Scientist: The target is an integrase from Burkholderia, possibly just one domain of it: MNAHLFRVGKVWHYRFQINGARVQRSTRETVKHRAEAVAERAYRQARLWARGDAPVPTLRELVQEWLAAHESIRSRAYIRNVDTFGRLHLYGLADVMVDELTTPLVETAMLAHRRAHAAASVNHWLNLLKVVCK
The starting design is a 93-residue minibinder: HHHHGMSPELEAELERLFARALELDKDGSAAAYREIRATFREIIRLADEAGVSLEDLANWAMDEGEKAGNESIANIFIRVLSEYRREHGHHHH

A model of the two together, with the target as the first chain:
């Protein structure tokens, strides 16, 4: 069962139940589709937790974990490239759970990168995405 | 809506540590991320030693993230808590 959205003033809230336990929190979002994304992430993480499964990270979190694991074993230049990728070049992918990355989403982000950077930079961008998601 | 299983003294200490993690999150560096994870492991050890259930602690962290407007840091906490749960027990027993 998906989360139920409702407004308190201008701010969207969600509620749902997991194994009979009620969860209700603010999204802190005033835009419904952003609030829906927050609620869906919350519901999914709660289901994984209840099953004893590992929570799925967002791409932003995955990059940070990758950096923490590899900082001592990769060159400083390579670490700096991945750090820049995570801070500046995730575009609309940053808050997407990594198992929900789709080809259309990646292509949209790739196109955004291409508009601001040289074509050779796009191949590098794709390689970094593949490396952190491996 | 209550932080079950926590004395006021424990809750104050955990909130102080969580506030430290919130401040570190502003940095955005890999070193800050490692310190956030270490801080969260300290919170979890203190809570577990005091007999706070992992479910209550998960709910507490989500409440703290909501109060701070930082969904991401609460999710990081839950992932660290999940690692701790796996290391110290089974999730199906």
């Amino acid at each position: 069962m998906n989360a139920h959205l409702f407004r308190v003033g201008k701010v969207w809230h969600y509620r749902f139940q997991i194994n009979g336990a009620r969860v209700q929190r603010s999204t802190r979002e005033t835009v419904k589709h952003r609030a829906e994304a927050v609620a869906e992430r919350a519901y999914r993480q709660a289901r994984l937790w209840a099953r004893g499964d590992a929570p799925v990270p967002t791409l932003r979190e995955l990059v940070q974990e990758w950096l923490a694991a590899h900082e001592s074993i990769r060159s400083r230049a390579y670490i700096r490239n991945v750090d820049t990728f995570g801070r500046l070049h995730l575009y609309g992918l940053a808050d997407v759970m990594v198992d929900e990355l789709t080809t259309p989403l990646v292509e949209t982000a790739m196109l955004a990168h291409r508009r601001a950077h040289a074509a050779a930079s796009v191949n590098h961008w794709l390689n970094l995405l593949k490396v952190v998601c491996k | 809506h209550h932080h079950h299983g926590m004395s006021p003294e424990l809750e104050a200490e955990l909130e102080r540590l969580f506030a430290r993690a919130l401040e570190l999150d502003k940095d955005g560096s890999a070193a800050a991320y490692r310190e956030i994870r270490a801080t969260f492991r300290e919170i979890i050890r203190l809570a577990d030693e005091a007999g706070v259930s992992l479910e209550d602690l998960a709910n507490w962290a989500m409440d703290e993230g909501e109060k701070a407007g930082n969904e991401s840091i609460a999710n990081i906490f839950i992932r660290v808590l999940s690692e701790y749960r796996r290391e110290h027990g089974h999730h199906h027993h």
How does it sit?

Colleague: Every structure and binding effect here comes from computer prediction, not measurement. The binder uses three helices. Helix 2 lies against target Gln64, Glu65, Leu67 and Ala68. Helix 3 meets target Arg25 and Trp49, while helix 4 runs past Trp49, Pro55 and Glu61.

Scientist: What happens with Tyr33Asn+Ile78Leu+Arg79Phe in the binder?

Colleague: Predicted affinity decreases sharply, and the mutant finds no reliable pose. In the starting design, our reference, Tyr33 hydrogen-bonds to target Glu65, Ile78 rests on target Pro55, and Arg79 forms salt bridges with target Glu61 and Glu65. Losing that positive charge may matter, but the three swaps can't be separated.

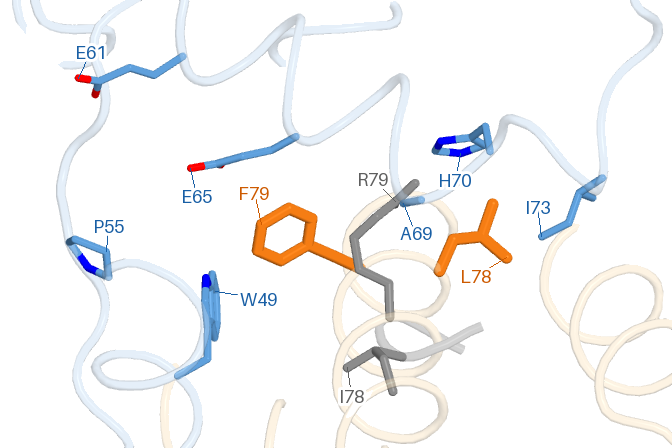
Arg79Phe and Ile78Leu near target Trp49, Pro55, Glu61 and Glu65, with old side chains gray, new ones orange and target residues blue. Each close-up shows one of several predicted models, with close polar atoms joined by dashes; only those that persist from model to model count as bonds in the text.

Scientist: And Glu71Thr?

Colleague: The predicted effect is negative. Binder Glu71, in helix 4, pairs with target Arg41, whereas the shorter, neutral threonine keeps no stable contact. Binder Tyr33 also loses touch with target Ala68. The salt bridge seems to contribute.

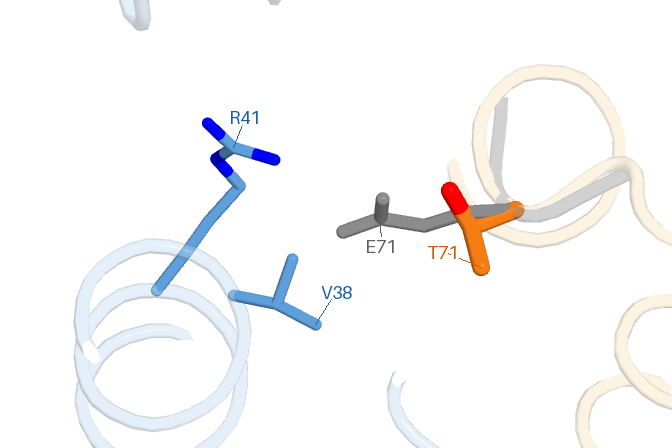
Glu71Thr beside target Val38 and Arg41.

Scientist: What about Ala58Ser, in helix 3?

Colleague: It is predicted to be tolerated, with little change, so the reference stays. Both residues sit against target Trp49, and serine is probably small enough to fit the same space.

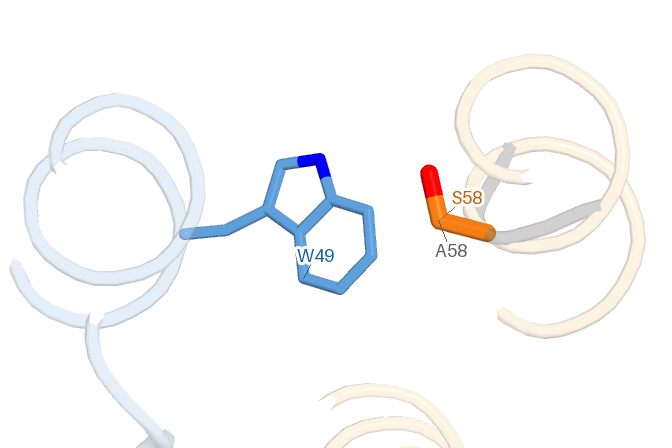
Ala58Ser beside target Trp49.

Scientist: How does Arg79Trp fare?

Colleague: It is predicted to be severely damaging, leaving the binder's placement uncertain. Arginine lies along target Pro55 and Pro57 and offers its charged tip to two glutamates. Tryptophan could in principle stack on proline, but it cannot form salt bridges.

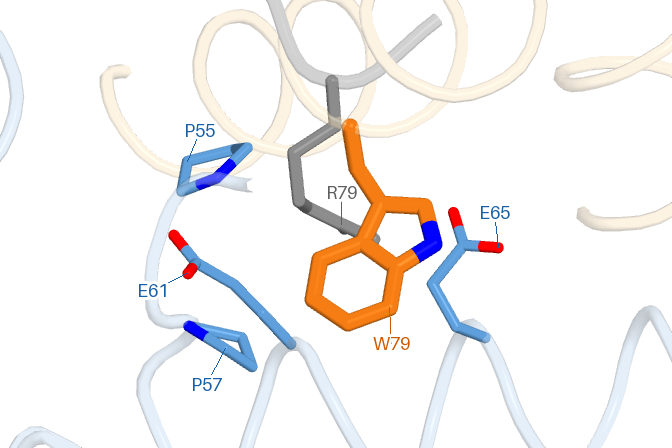
Arg79Trp with target Pro55, Pro57, Glu61 and Glu65.

Scientist: Take Tyr33Phe+Glu55Asp+Ile78Trp.

Colleague: Predicted affinity increases, and this becomes the reference. Binder Trp78 covers target Gln45, Ala46, Trp49 and Pro55, where isoleucine reached only Pro55. Asp55 keeps the hydrogen bond to target Trp49. Phe33 stays against target Gln64 and Glu65, but loses the hydrogen bond to Glu65 and the contact with Ala68. Binder Asn75 gains hydrogen bonds to target Glu61 and the Val56 backbone. The broad tryptophan ring is a plausible cause, though no swap is isolated.

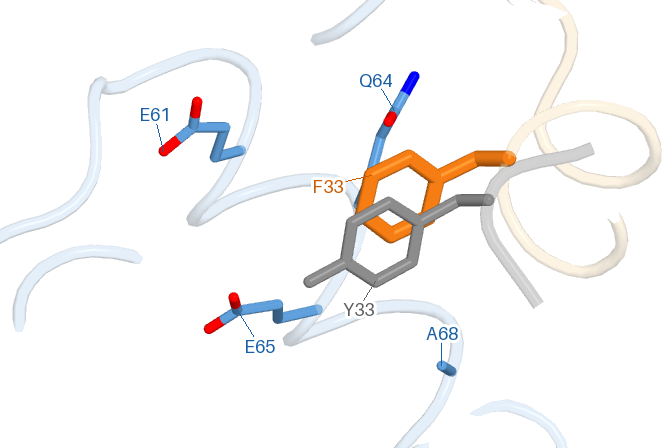
Tyr33Phe with target Glu61, Gln64, Glu65 and Ala68.

Scientist: From there, what does Phe33Arg do?

Colleague: The predicted effect is strongly negative. Arginine might seem suited to target Glu65, yet it touches only Gln64. Although binder Ala30 gains a contact with target Glu71, Asn75, Ile76 and Arg79 in helix 4 each lose one. The aromatic ring may help seat both helices.

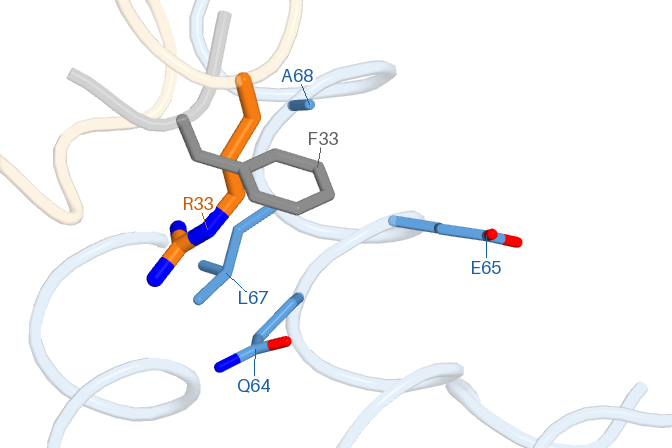
Phe33Arg with target Gln64, Glu65, Leu67 and Ala68.

Scientist: And Arg79Lys?

Colleague: Predicted affinity decreases steeply, with no dependable binding mode. In this reference, Arg79 lies on the target's two prolines, hydrogen-bonds to the Pro55 backbone and pairs with Glu65. Lysine keeps the charge, so charge alone appears insufficient. Arginine's flat guanidinium group can donate hydrogen bonds in several directions, which may let it serve both partners.

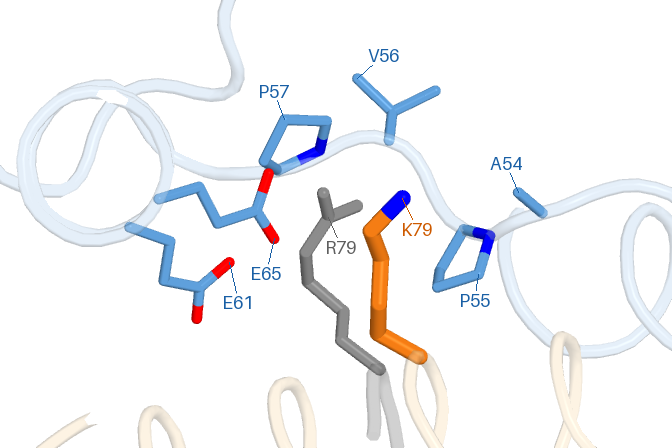
Arg79Lys with target Pro55, Pro57, Glu61 and Glu65.

Scientist: What about Arg85Gln, further along helix 4?

Colleague: That is predicted to be highly damaging, and the complex becomes poorly defined. Binder Arg85 rests against target Trp49 and Gly52 and hydrogen-bonds to the backbone of Trp49 and Asp53. Glutamine is shorter, with fewer donors, and probably cannot span those carbonyls.

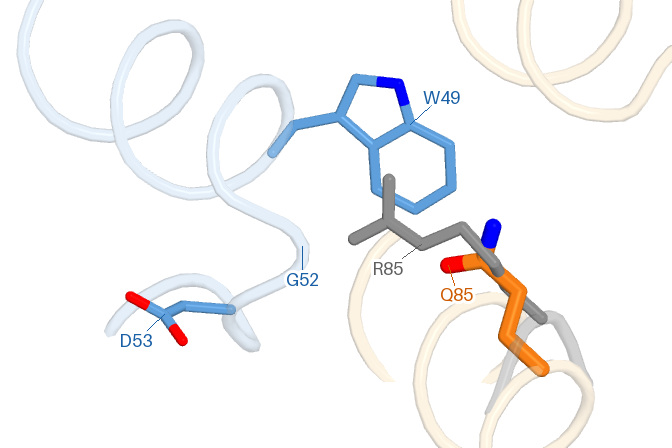
Arg85Gln with target Trp49, Gly52 and Asp53.

Scientist: How about Arg79Asp?

Colleague: The predicted effect is heavily negative, and no clear pose emerges. Aspartate cannot donate arginine's hydrogen bond to the target backbone, and it would bring negative charge toward target Glu61 and Glu65.

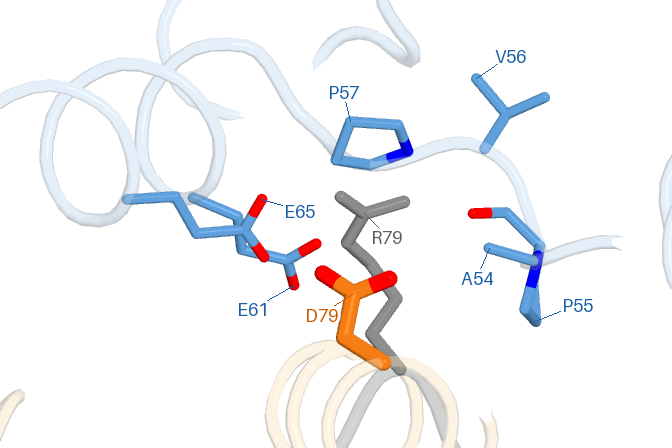
Arg79Asp laid onto the reference pose, near target Pro55, Glu61 and Glu65.

Scientist: What does Ala58Ile give?

Colleague: A large decrease in predicted affinity. Binder position 58 still touches target Trp49, so the contacts don't explain it. Since serine is tolerated, I infer that a bulky, branched side chain crowds this spot.

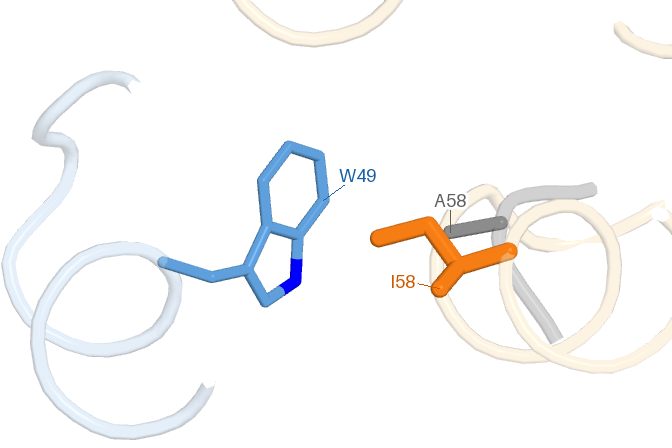
Ala58Ile beside target Trp49.

Scientist: And Arg79Ile?

Colleague: It is predicted to be very damaging, with the binder's position unresolved. Isoleucine offers a nonpolar surface for the target's prolines, but neither the backbone hydrogen bond nor the salt bridge. The site seems to need arginine's reach, charge and donors together.

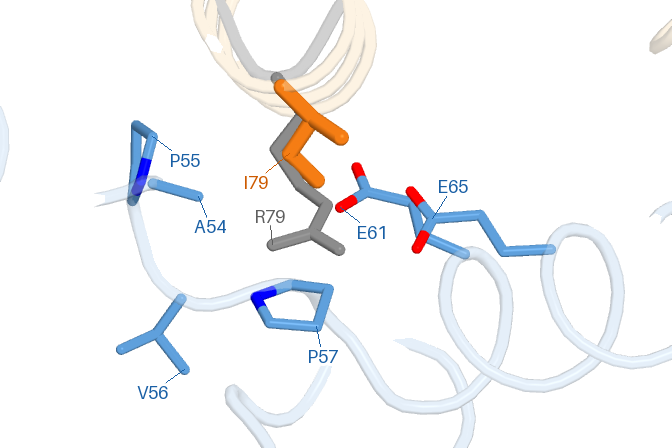
Arg79Ile overlaid on the reference pose, with target Pro55, Pro57 and Glu65.

Scientist: What happens with Ala30Leu, in helix 2?

Colleague: It is predicted to be advantageous, and the mutant takes over as the reference. Alanine only grazes target Asp83, while leucine nestles against target Leu67, Ala68 and Glu71, apparently filling unused space. Binder Phe33 regains contact with target Ala68, and binder Arg34 and Arg85 add hydrogen bonds to the target backbone at Ala68 and Gly52, respectively.

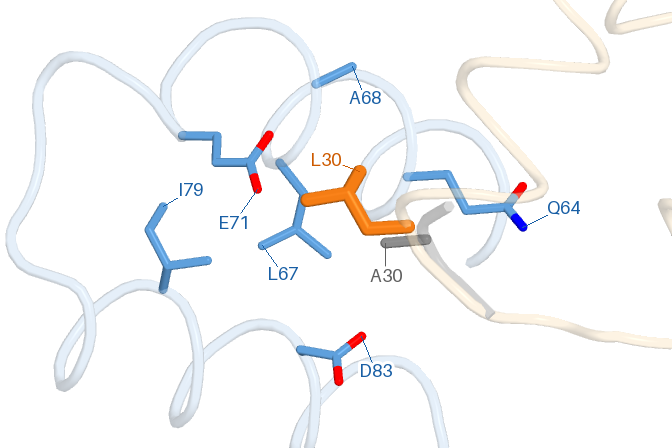
Ala30Leu with target Leu67, Ala68, Glu71 and Asp83.

Scientist: Consider Leu54Tyr+Arg79Tyr+Leu81Ser.

Colleague: Predicted affinity decreases greatly, and the docking is uncertain. Binder Leu54 and Leu81 both lie against target Trp49; one becomes bulkier, the other small and polar. Losing Arg79 could be enough, judging by its single swaps, so this says little about either leucine.

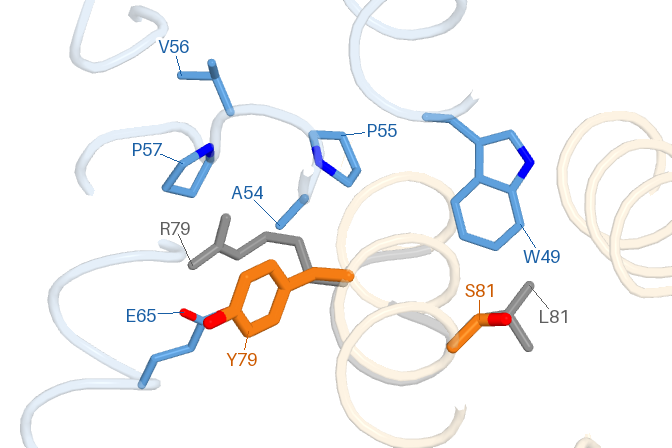
Arg79Tyr and Leu81Ser placed on the reference pose, with target Trp49, Pro55 and Glu65.

Scientist: And Leu30Phe+Asn59Asp+Trp78Phe?

Colleague: The predicted effect is sharply negative, with no trustworthy arrangement of the complex. Phe30 may be too large for leucine's niche, and Phe78 may cover less of the target than tryptophan does. Binder Asn59 has a backbone-mediated hydrogen bond with target Arg25, which aspartate could in principle keep. Which swap is responsible remains open.

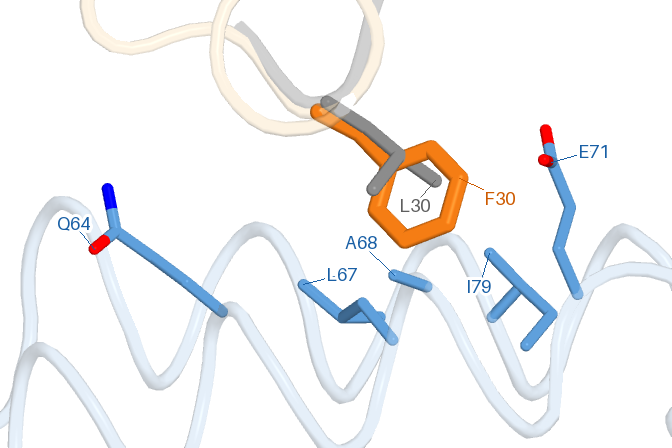
Leu30Phe superimposed on the reference pose, with target Leu67, Ala68 and Glu71.

Scientist: What about Arg34Met+Glu66Asp+Arg85Tyr?

Colleague: Together they are predicted to be severely damaging. Binder Met34 still touches target Ala68 but loses arginine's hydrogen bond there and its salt bridge to target Glu71. Asp66 gains a salt bridge with target Arg25 while losing the hydrogen bond to the Ser26 backbone. Tyr85 makes no lasting contact, giving up hydrogen bonds to three target backbone positions. Given Arg85Gln, I suspect that loss most, though it isn't isolated here.

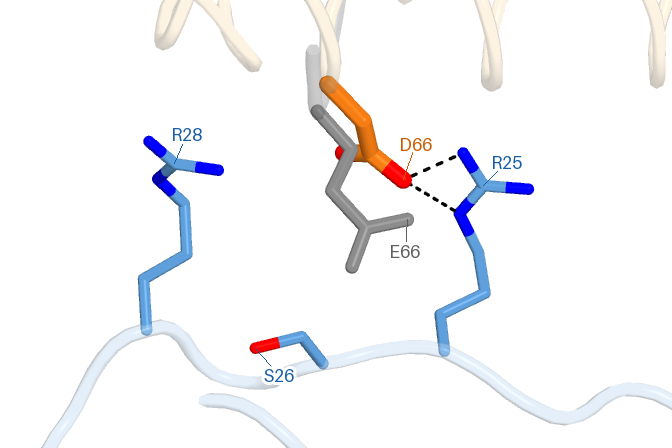
Glu66Asp with target Arg25, Ser26 and Arg28.

Scientist: And Arg34Ile?

Colleague: Predicted affinity increases, making this the reference. Binder Ile34 keeps the contact with target Ala68 but gives up the backbone hydrogen bond and the salt bridge to target Glu71. Binder Leu30 also loses Ala68, so the contacts don't account for the gain. Perhaps a compact nonpolar side chain suits this spot better than a long, flexible one. Arginine's polar contacts here appear dispensable.

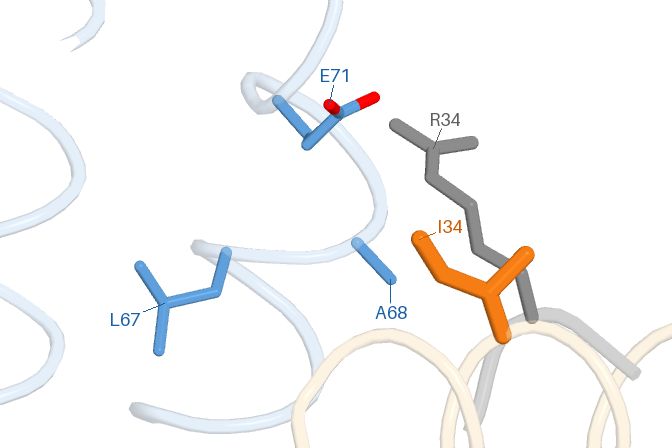
Arg34Ile with target Leu67, Ala68 and Glu71.

Scientist: Which design is best overall?

Colleague: That one, carrying Ala30Leu+Tyr33Phe+Arg34Ile+Glu55Asp+Ile78Trp. Its modelled interface is confident, and its predicted affinity is far above the start's. Its sequence is: HHHHGMSPELEAELERLFARALELDKDGSLAAFIEIRATFREIIRLADEAGVSLDDLANWAMDEGEKAGNESIANIFWRVLSEYRREHGHHHH

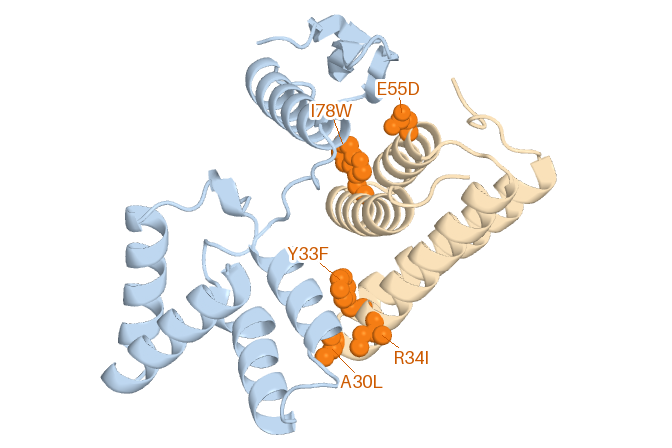
The final complex, with the target pale blue, the binder pale orange and the side chains that differ from the start as orange spheres.

Scientist: So what does this target want from a binder?

Colleague: The predictions favor arginine at binder positions 79 and 85, the first bonding to target Glu65 and the Pro55 backbone, the second to the backbone of Trp49, Gly52 and Asp53. Around target Trp49, they favor a small residue at binder position 58 and, less certainly, tryptophan at 78. Against the target helix spanning Gln64 to Ala68, they favor nonpolar side chains: leucine at 30, an aromatic ring at 33 and isoleucine at 34. Glutamate is preferred to threonine at binder position 71. They argue against bulk at 58, arginine at 33 and replacing Arg79 or Arg85, even when the swap looks as mild as Arg79Lys.